Q: The target is recombination protein NinB from Betaproteobacteria: MTAVTQTLFREFVIRTPDTAKGLVAYLKQHVGPAVQRGRPLRVIVTEEETRRTNEQNRFFHGPVLDAIAEQAWWGGKQYPKEFWKEYFRRRYLLKDEYQTPDGEIVQTYWSTADLSSGRFSAFLNQVQAEAASEWGVEFQ

The starting antibody Fv is: VH: EVQLQQSGAELVKPGASVKLSCTASGFTTNDNMSHWVKQRPEQGLEWIGRIGAVNRRTKYDPKFQGKATITADTSSNSAYLQLSSLTSEDTAVYYCSRFKPSSGRDYWGQGTLVTVSA VL: DIQMTQSPSSLSASLGGKVTITCKASQDVLNLFAWYQHKPGKGPRLLIHYATNLQPGIPSRFSGSGSGRDYSFSISNLEPEDIATYYCLQSKDPITFGGGTKLEIK

A model of the two together, with the target as the first chain:
Amino acid sequence: MTAVTQTLFREFVIRTPDTAKGLVAYLKQHVGPAVQRGRPLRVIVTEEETRRTNEQNRFFHGPVLDAIAEQAWWGGKQYPKEFWKEYFRRRYLLKDEYQTPDGEIVQTYWSTADLSSGRFSAFLNQVQAEAASEWGVEFQ
Amino acid sequence: EVQLQQSGAELVKPGASVKLSCTASGFTTNDNMSHWVKQRPEQGLEWIGRIGAVNRRTKYDPKFQGKATITADTSSNSAYLQLSSLTSEDTAVYYCSRFKPSSGRDYWGQGTLVTVSA
Amino acid sequence: DIQMTQSPSSLSASLGGKVTITCKASQDVLNLFAWYQHKPGKGPRLLIHYATNLQPGIPSRFSGSGSGRDYSFSISNLEPEDIATYYCLQSKDPITFGGGTKLEIK
Repeated sequence: MTAVTQTLFREFVIRTPDTAKGLVAYLKQHVGPAVQRGRPLRVIVTEEETRRTNEQNRFFHGPVLDAIAEQAWWGGKQYPKEFWKEYFRRRYLLKDEYQTPDGEIVQTYWSTADLSSGRFSAFLNQVQAEAASEWGVEFQ
Repeated sequence: EVQLQQSGAELVKPGASVKLSCTASGFTTNDNMSHWVKQRPEQGLEWIGRIGAVNRRTKYDPKFQGKATITADTSSNSAYLQLSSLTSEDTAVYYCSRFKPSSGRDYWGQGTLVTVSA
Repeated sequence: DIQMTQSPSSLSASLGGKVTITCKASQDVLNLFAWYQHKPGKGPRLLIHYATNLQPGIPSRFSGSGSGRDYSFSISNLEPEDIATYYCLQSKDPITFGGGTKLEIK
């Protein structure tokens, strides 16, 4: 289809050598015509995990926290998104727990930027479910 | 001290409507959520629905869609349950609650008996 | 939409004994899950929140466990005051109670 006005956009996830063959075949097919049209291809290679977690992190810090901050009333107050971010981090993202010689408990927590895609998905699912259940937050 | 005070017992005829009230005291303002629960002898507890006291958003168990209407009045710190087209199946004790089962909040009213009798 | 299957529907046990009640949800409820005690003439009383957390003032002989779809509740060293109906509750919208378990002590 040489008359299509749409910009080429194709995404490959390279999980196996056979998937890489598909990418090579695609490039062989499209590079020549793209150069000839004066519309060169841009190829970005990144780890799939990093792309997914960046998207999840933007979703958490944007729409999810915005909805909670706007809709949740707790003790007659609304709290800013920075409060809710820290509240849910401490609630679900415990990393390590230490006891000092004096018997104090010190807890550390994961940054959302450091979560794997699977752990981030579970965290987002948990946050949204609890916010809906406890404060009646509607998402989307 | 937090208390939920419910309106008194109701004796009503089939086909009528009734509106029950639940007023919170000891809160400086409403919490987000008020719940209504039905308790019939021998059938246990059933969740009817909830309302956000400030945003007035409601959600109902599908069994109570069209039967129950939950409203709230933020200025009086009150929630209401209206039951329409009453039948003998609506004879029950109705509780209001501000429970949060994830964080452990547990406030319940004393219950209101509704008796539907011809 | 989330169905709760609570078992058994009734129990009879001896003072000082132990009982276990189970609930199975039709889907993962993410530990948004609680156990309630209900006695005639009184409102329900929360015993355990977030699946495993004992409420303040509730004796340690009460316990909850589980995750996902499968949850258990136990009472050890049964006392006469434990005669009640016990309910599980899931709060992953819309909220659902289990069918209840009537506990009698002989």

A: All structures and binding outcomes here are a model's predictions, not measurements.

Q: Numbering sequentially along the heavy chain (HC) and light chain (LC), what do HC T29->L and LC L30->A do?

A: They are predicted to diminish binding sharply. HC T29 has no steady contact, but LC L30 rests against target N125 and Q126. Alanine may be too short for that packing, though the model cannot place this variant reliably.

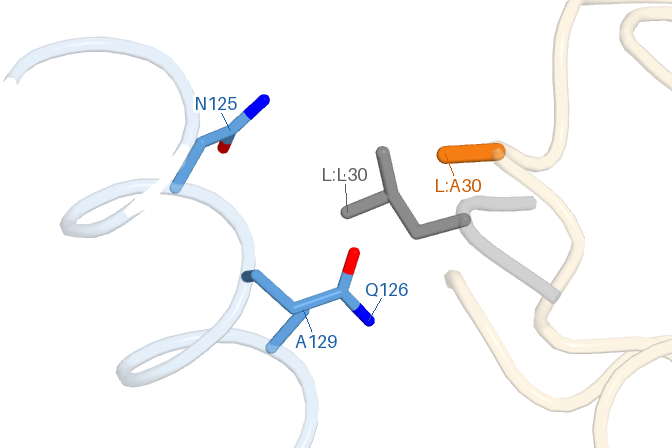
LC L30->A is overlaid on the parent's pose, with the old side chain gray, the new one orange, and target N125, Q126 and A129 blue. Only one of the repeated predictions is pictured each time, with dashes for its possible hydrogen bonds; the text follows the consensus of the predictions, so the two can differ.

Q: What about HC G52->L with LC S91->K?

A: This variant comes out ahead in the prediction and becomes the parent sequence. HC L52 reaches target G136, where glycine had no steady contact. LC K91 keeps the backbone hydrogen bond to target S133 and trades serine's side-chain bond for a salt bridge with target E134. The pose shifts: HC D31 takes over from HC N32 against target W73, and HC P101 meets target E134 and W135. Both added packing and charge pairing may contribute.

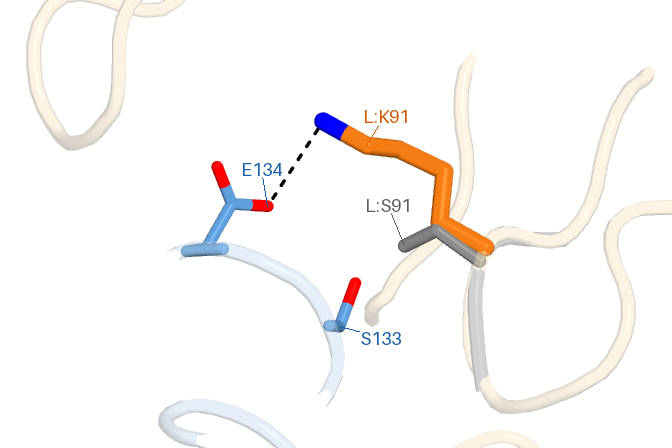
LC S91->K is shown with target S133 and E134.

Q: And HC D106->Y with LC K91->R?

A: The pair is expected to hurt badly. Arginine preserves lysine's interactions, and HC Y106 adds a hydrogen bond to target E134. However, HC M33 loses target W135 and HC P101 loses target E134, so the larger side chains may disturb nearby packing.

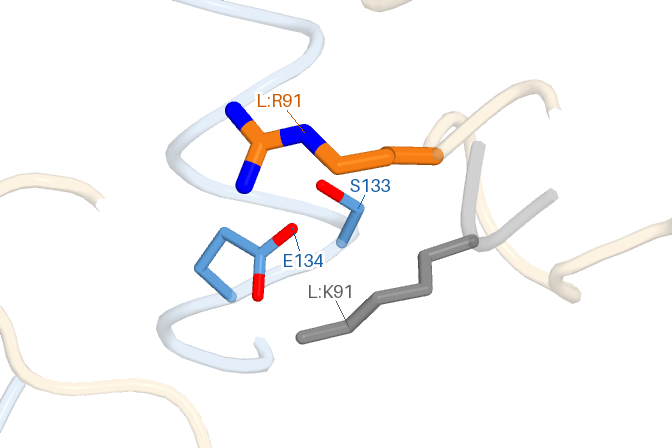
LC K91->R appears beside target S133 and E134.

Q: How do HC D31->I and LC L30->Q fare?

A: By the model, this variant is far less likely to bind, and its pose is uncertain. In the parent, HC D31 lies against target W73 and W74 and hydrogen-bonds to the target G75 backbone. Isoleucine's side chain cannot form that bond, and glutamine may fit target N125 and Q126 less well than leucine.

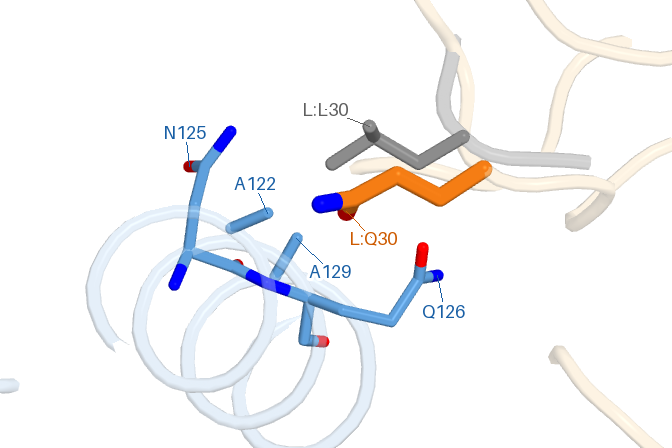
LC L30->Q is overlaid on the parent's pose near target A122, N125, Q126 and A129.

Q: What happens with LC L32->F and LC Y50->F?

A: They are predicted to be very damaging. LC F32 still covers target A129 and E130, but LC F50 lacks the hydroxyl that bonded to target Y92. The LC K91 salt bridge and HC L52 packing also disappear, suggesting a wider disturbance.

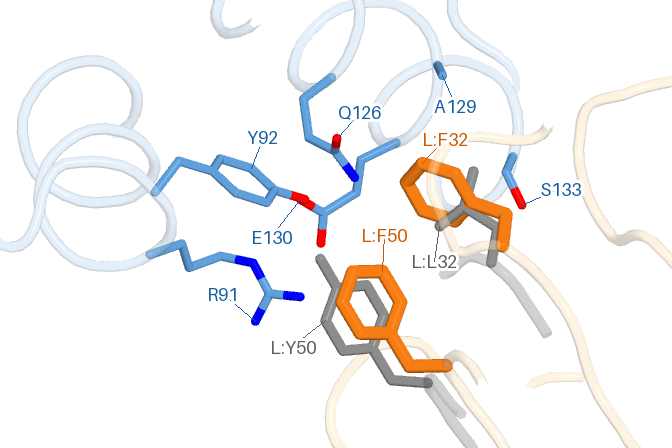
LC L32->F and LC Y50->F are shown with target Y92, Q126, A129 and E130.

Q: What of HC D31->T and HC R50->T?

A: The variant comes out behind in the prediction. HC T31 only grazes target W73 and G76, without aspartate's bond to target G75, and HC T50 gives up arginine's faint contact with target G136. A looser hold on the target's W73 loop may be the cost.

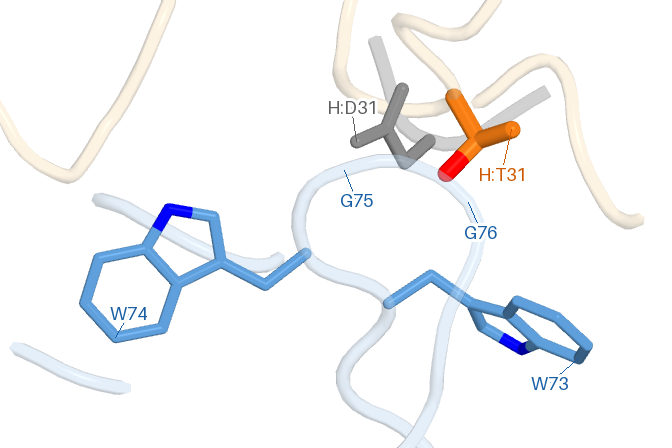
HC D31->T is drawn with target W73, W74, G75 and G76.

Q: How does HC R50->Y with LC L32->N compare?

A: It is predicted to diminish binding greatly. HC Y50, like arginine, only brushes target G136. Polar LC N32 hardly reaches target A129 and E130, a helical patch that probably suits leucine's nonpolar side chain better.

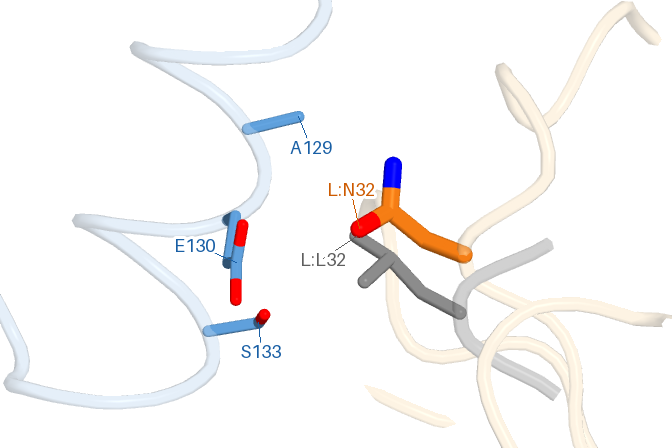
LC L32->N appears with target A129, E130 and S133.

Q: And HC R57->L with LC Y50->L?

A: These are expected to hurt severely. HC L57 loses the salt bridge to target E138, and LC L50 loses the hydrogen bond to target Y92. Leucine offers neither a charge nor a hydroxyl, which plausibly explains the result.

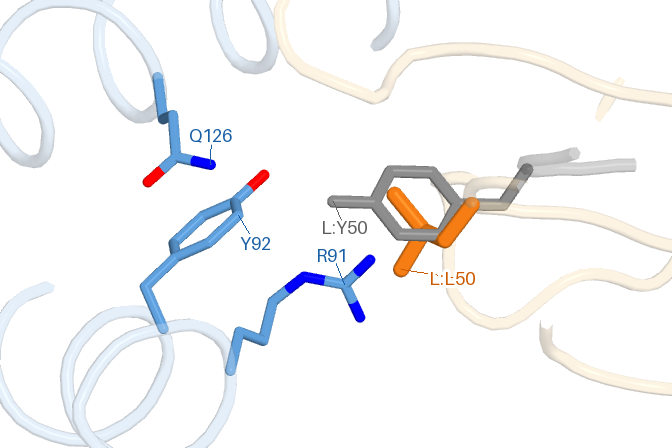
LC Y50->L is shown near target R91, Y92 and Q126.

Q: What comes of HC P101->T and LC L30->P?

A: The model rates this variant less likely to bind. HC T101 hydrogen-bonds to target E134 instead of packing against target E134 and W135. LC P30 still touches target Q126 but loses target N125 and the backbone bond to Q126, consistent with proline's missing amide hydrogen. The LC K91 salt bridge goes too, and new contacts elsewhere apparently do not compensate.

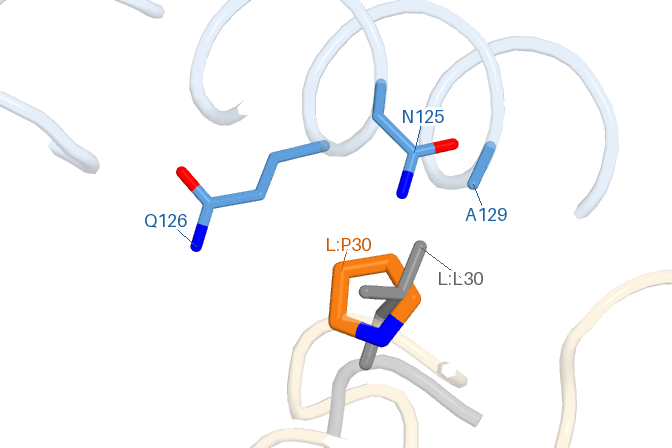
LC L30->P is drawn beside target N125, Q126 and A129.

Q: What about HC L52->M with LC L32->F?

A: It falls far behind in the prediction. HC M52 meets target W135 instead of G136, while LC F32 keeps leucine's partners. HC P101 loses target W135, HC S102 loses target W74, and the LC K91 salt bridge breaks. That bridge is absent in both variants with LC F32, hinting that the ring is too bulky, though neither isolates it.

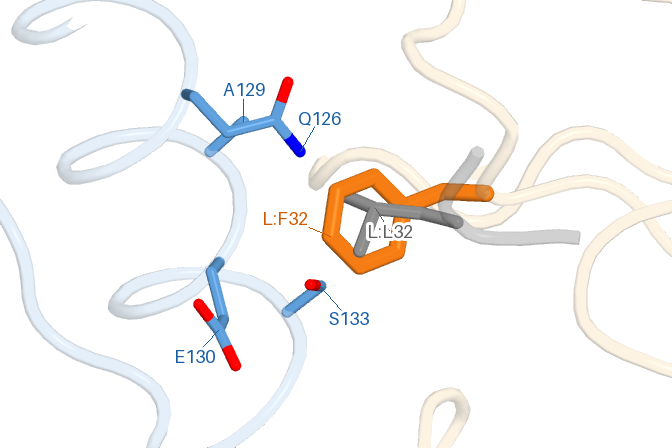
LC L32->F appears with target Q126, A129, E130 and S133.

Q: How do HC N32->G and LC P94->G fare?

A: They are predicted to boost binding, and both enter the parent sequence. Neither position steadily touches the target before or after, although HC M33 gains contact with target E134. Glycine may let the loops settle differently, but the contacts explain little.

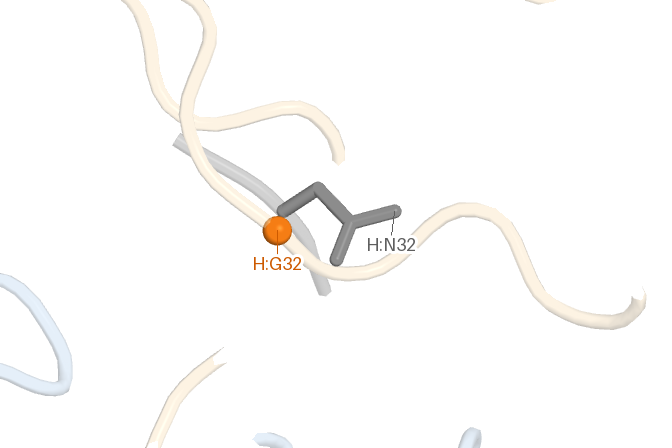
HC N32->G is shown with no target residue close enough to draw.

Q: What if HC G32->N is combined with HC A53->L?

A: That is predicted to be tolerated, with about the same outcome, so the parent sequence stays. Neither position has a steady target contact in either form, and a new contact between LC L32 and target S133 brings no evident benefit.

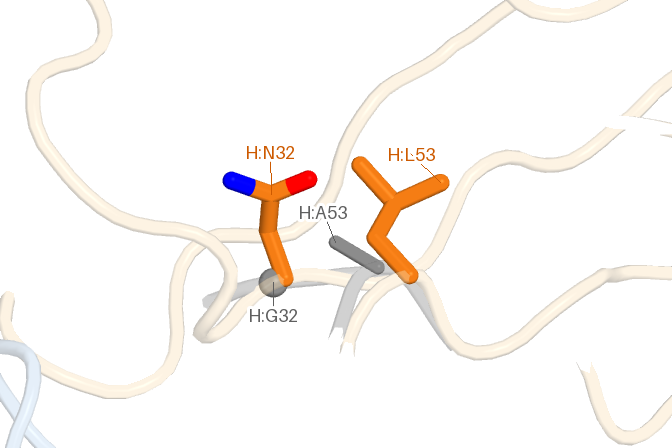
HC G32->N and HC A53->L are shown with no target residue near enough to include.

Q: And HC A53->L with HC F99->H?

A: This pair is predicted to be advantageous and is carried forward. Neither the old nor the new residues make steady target contacts, so the reason is unclear, and neither replacement can take the credit alone.

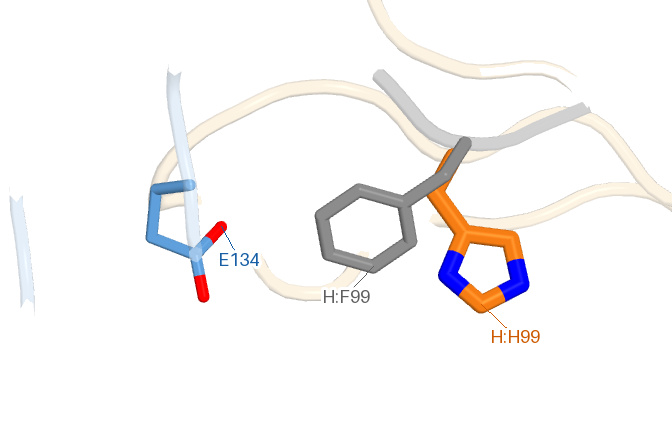
HC F99->H is drawn with target E134.

Q: What do HC P101->Y and LC Y50->K do?

A: They are expected to hurt. HC Y101 retains proline's packing against target W74, E134 and W135. LC K50 trades hydrogen bonds with target Y92 and Q126 for a salt bridge to target E130, but sits near target R91, where like charges may repel. HC D31 also loses its bond to target G75.

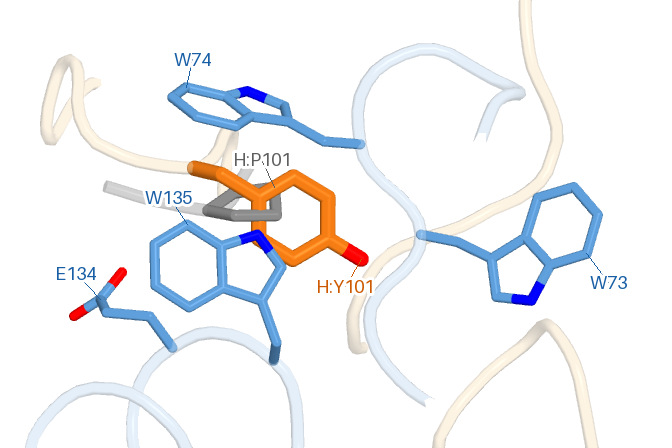
HC P101->Y appears with target W73, W74, E134 and W135.

Q: How about HC V54->A with LC Y50->H?

A: The variant comes out about level in the prediction, leaving the parent sequence unchanged. HC A54 still touches target W73, as valine does. LC H50 hydrogen-bonds to target E130 instead of Y92 and Q126, perhaps an even exchange.

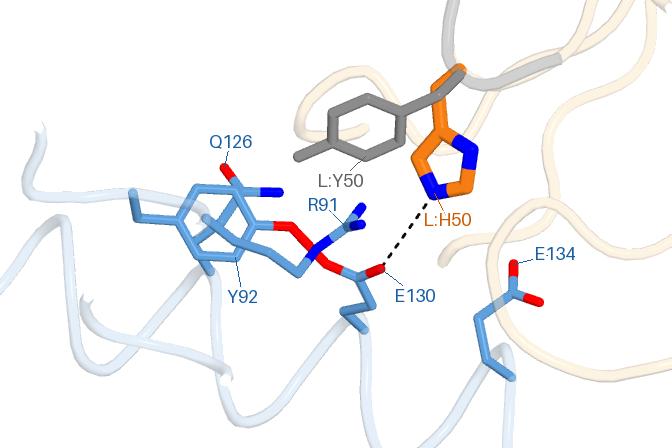
LC Y50->H is shown with target R91, Y92, Q126, E130 and E134.

Q: Which design is best overall?

A: The one carrying HC N32->G, G52->L, A53->L and F99->H with LC S91->K and P94->G. By the model, it is far more likely to bind than the start, and its interface is confidently predicted.

Its sequence is: VH: EVQLQQSGAELVKPGASVKLSCTASGFTTNDGMSHWVKQRPEQGLEWIGRILLVNRRTKYDPKFQGKATITADTSSNSAYLQLSSLTSEDTAVYYCSRHKPSSGRDYWGQGTLVTVSA VL: DIQMTQSPSSLSASLGGKVTITCKASQDVLNLFAWYQHKPGKGPRLLIHYATNLQPGIPSRFSGSGSGRDYSFSISNLEPEDIATYYCLQKKDGITFGGGTKLEIK

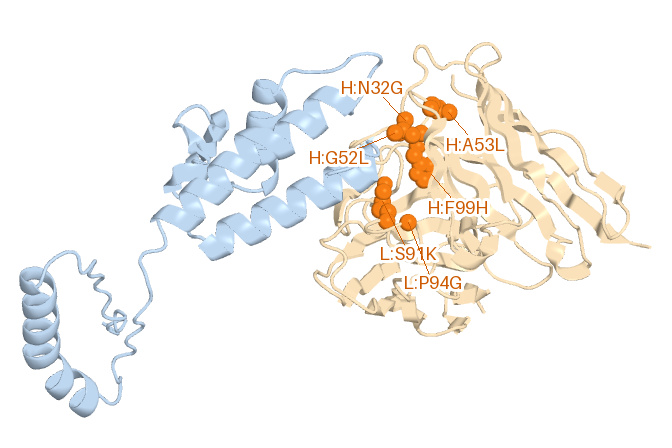
The whole final complex shows the target in pale blue and the binder in pale orange, with side chains that differ from the start as orange spheres.

Q: What does this target want from a binder?

A: The predictions favor positive partners for its glutamates: LC K91 for target E134 and HC R57 for target E138. They favor nonpolar packing around target W73, W74, W135 and G136, supplied by HC M33, L52, V54 and P101, and leucines at LC 30 and 32 along the target helix from N125 to E130. Hydrogen bonds complete the interface, from HC D31 to the target G75 and G76 backbone, HC S102 to target Y87, and LC Y50 to target Y92 and Q126. Histidine at LC 50 with alanine at HC 54 appears tolerated.

Because replacements come in pairs, single-position warnings are tentative. The predictions disfavor variants that replace either of those LC leucines, HC D31, HC R57 or HC P101, or that put phenylalanine, leucine or lysine at LC 50. They also argue against adding a contact at the expense of existing packing around target E134 and W135.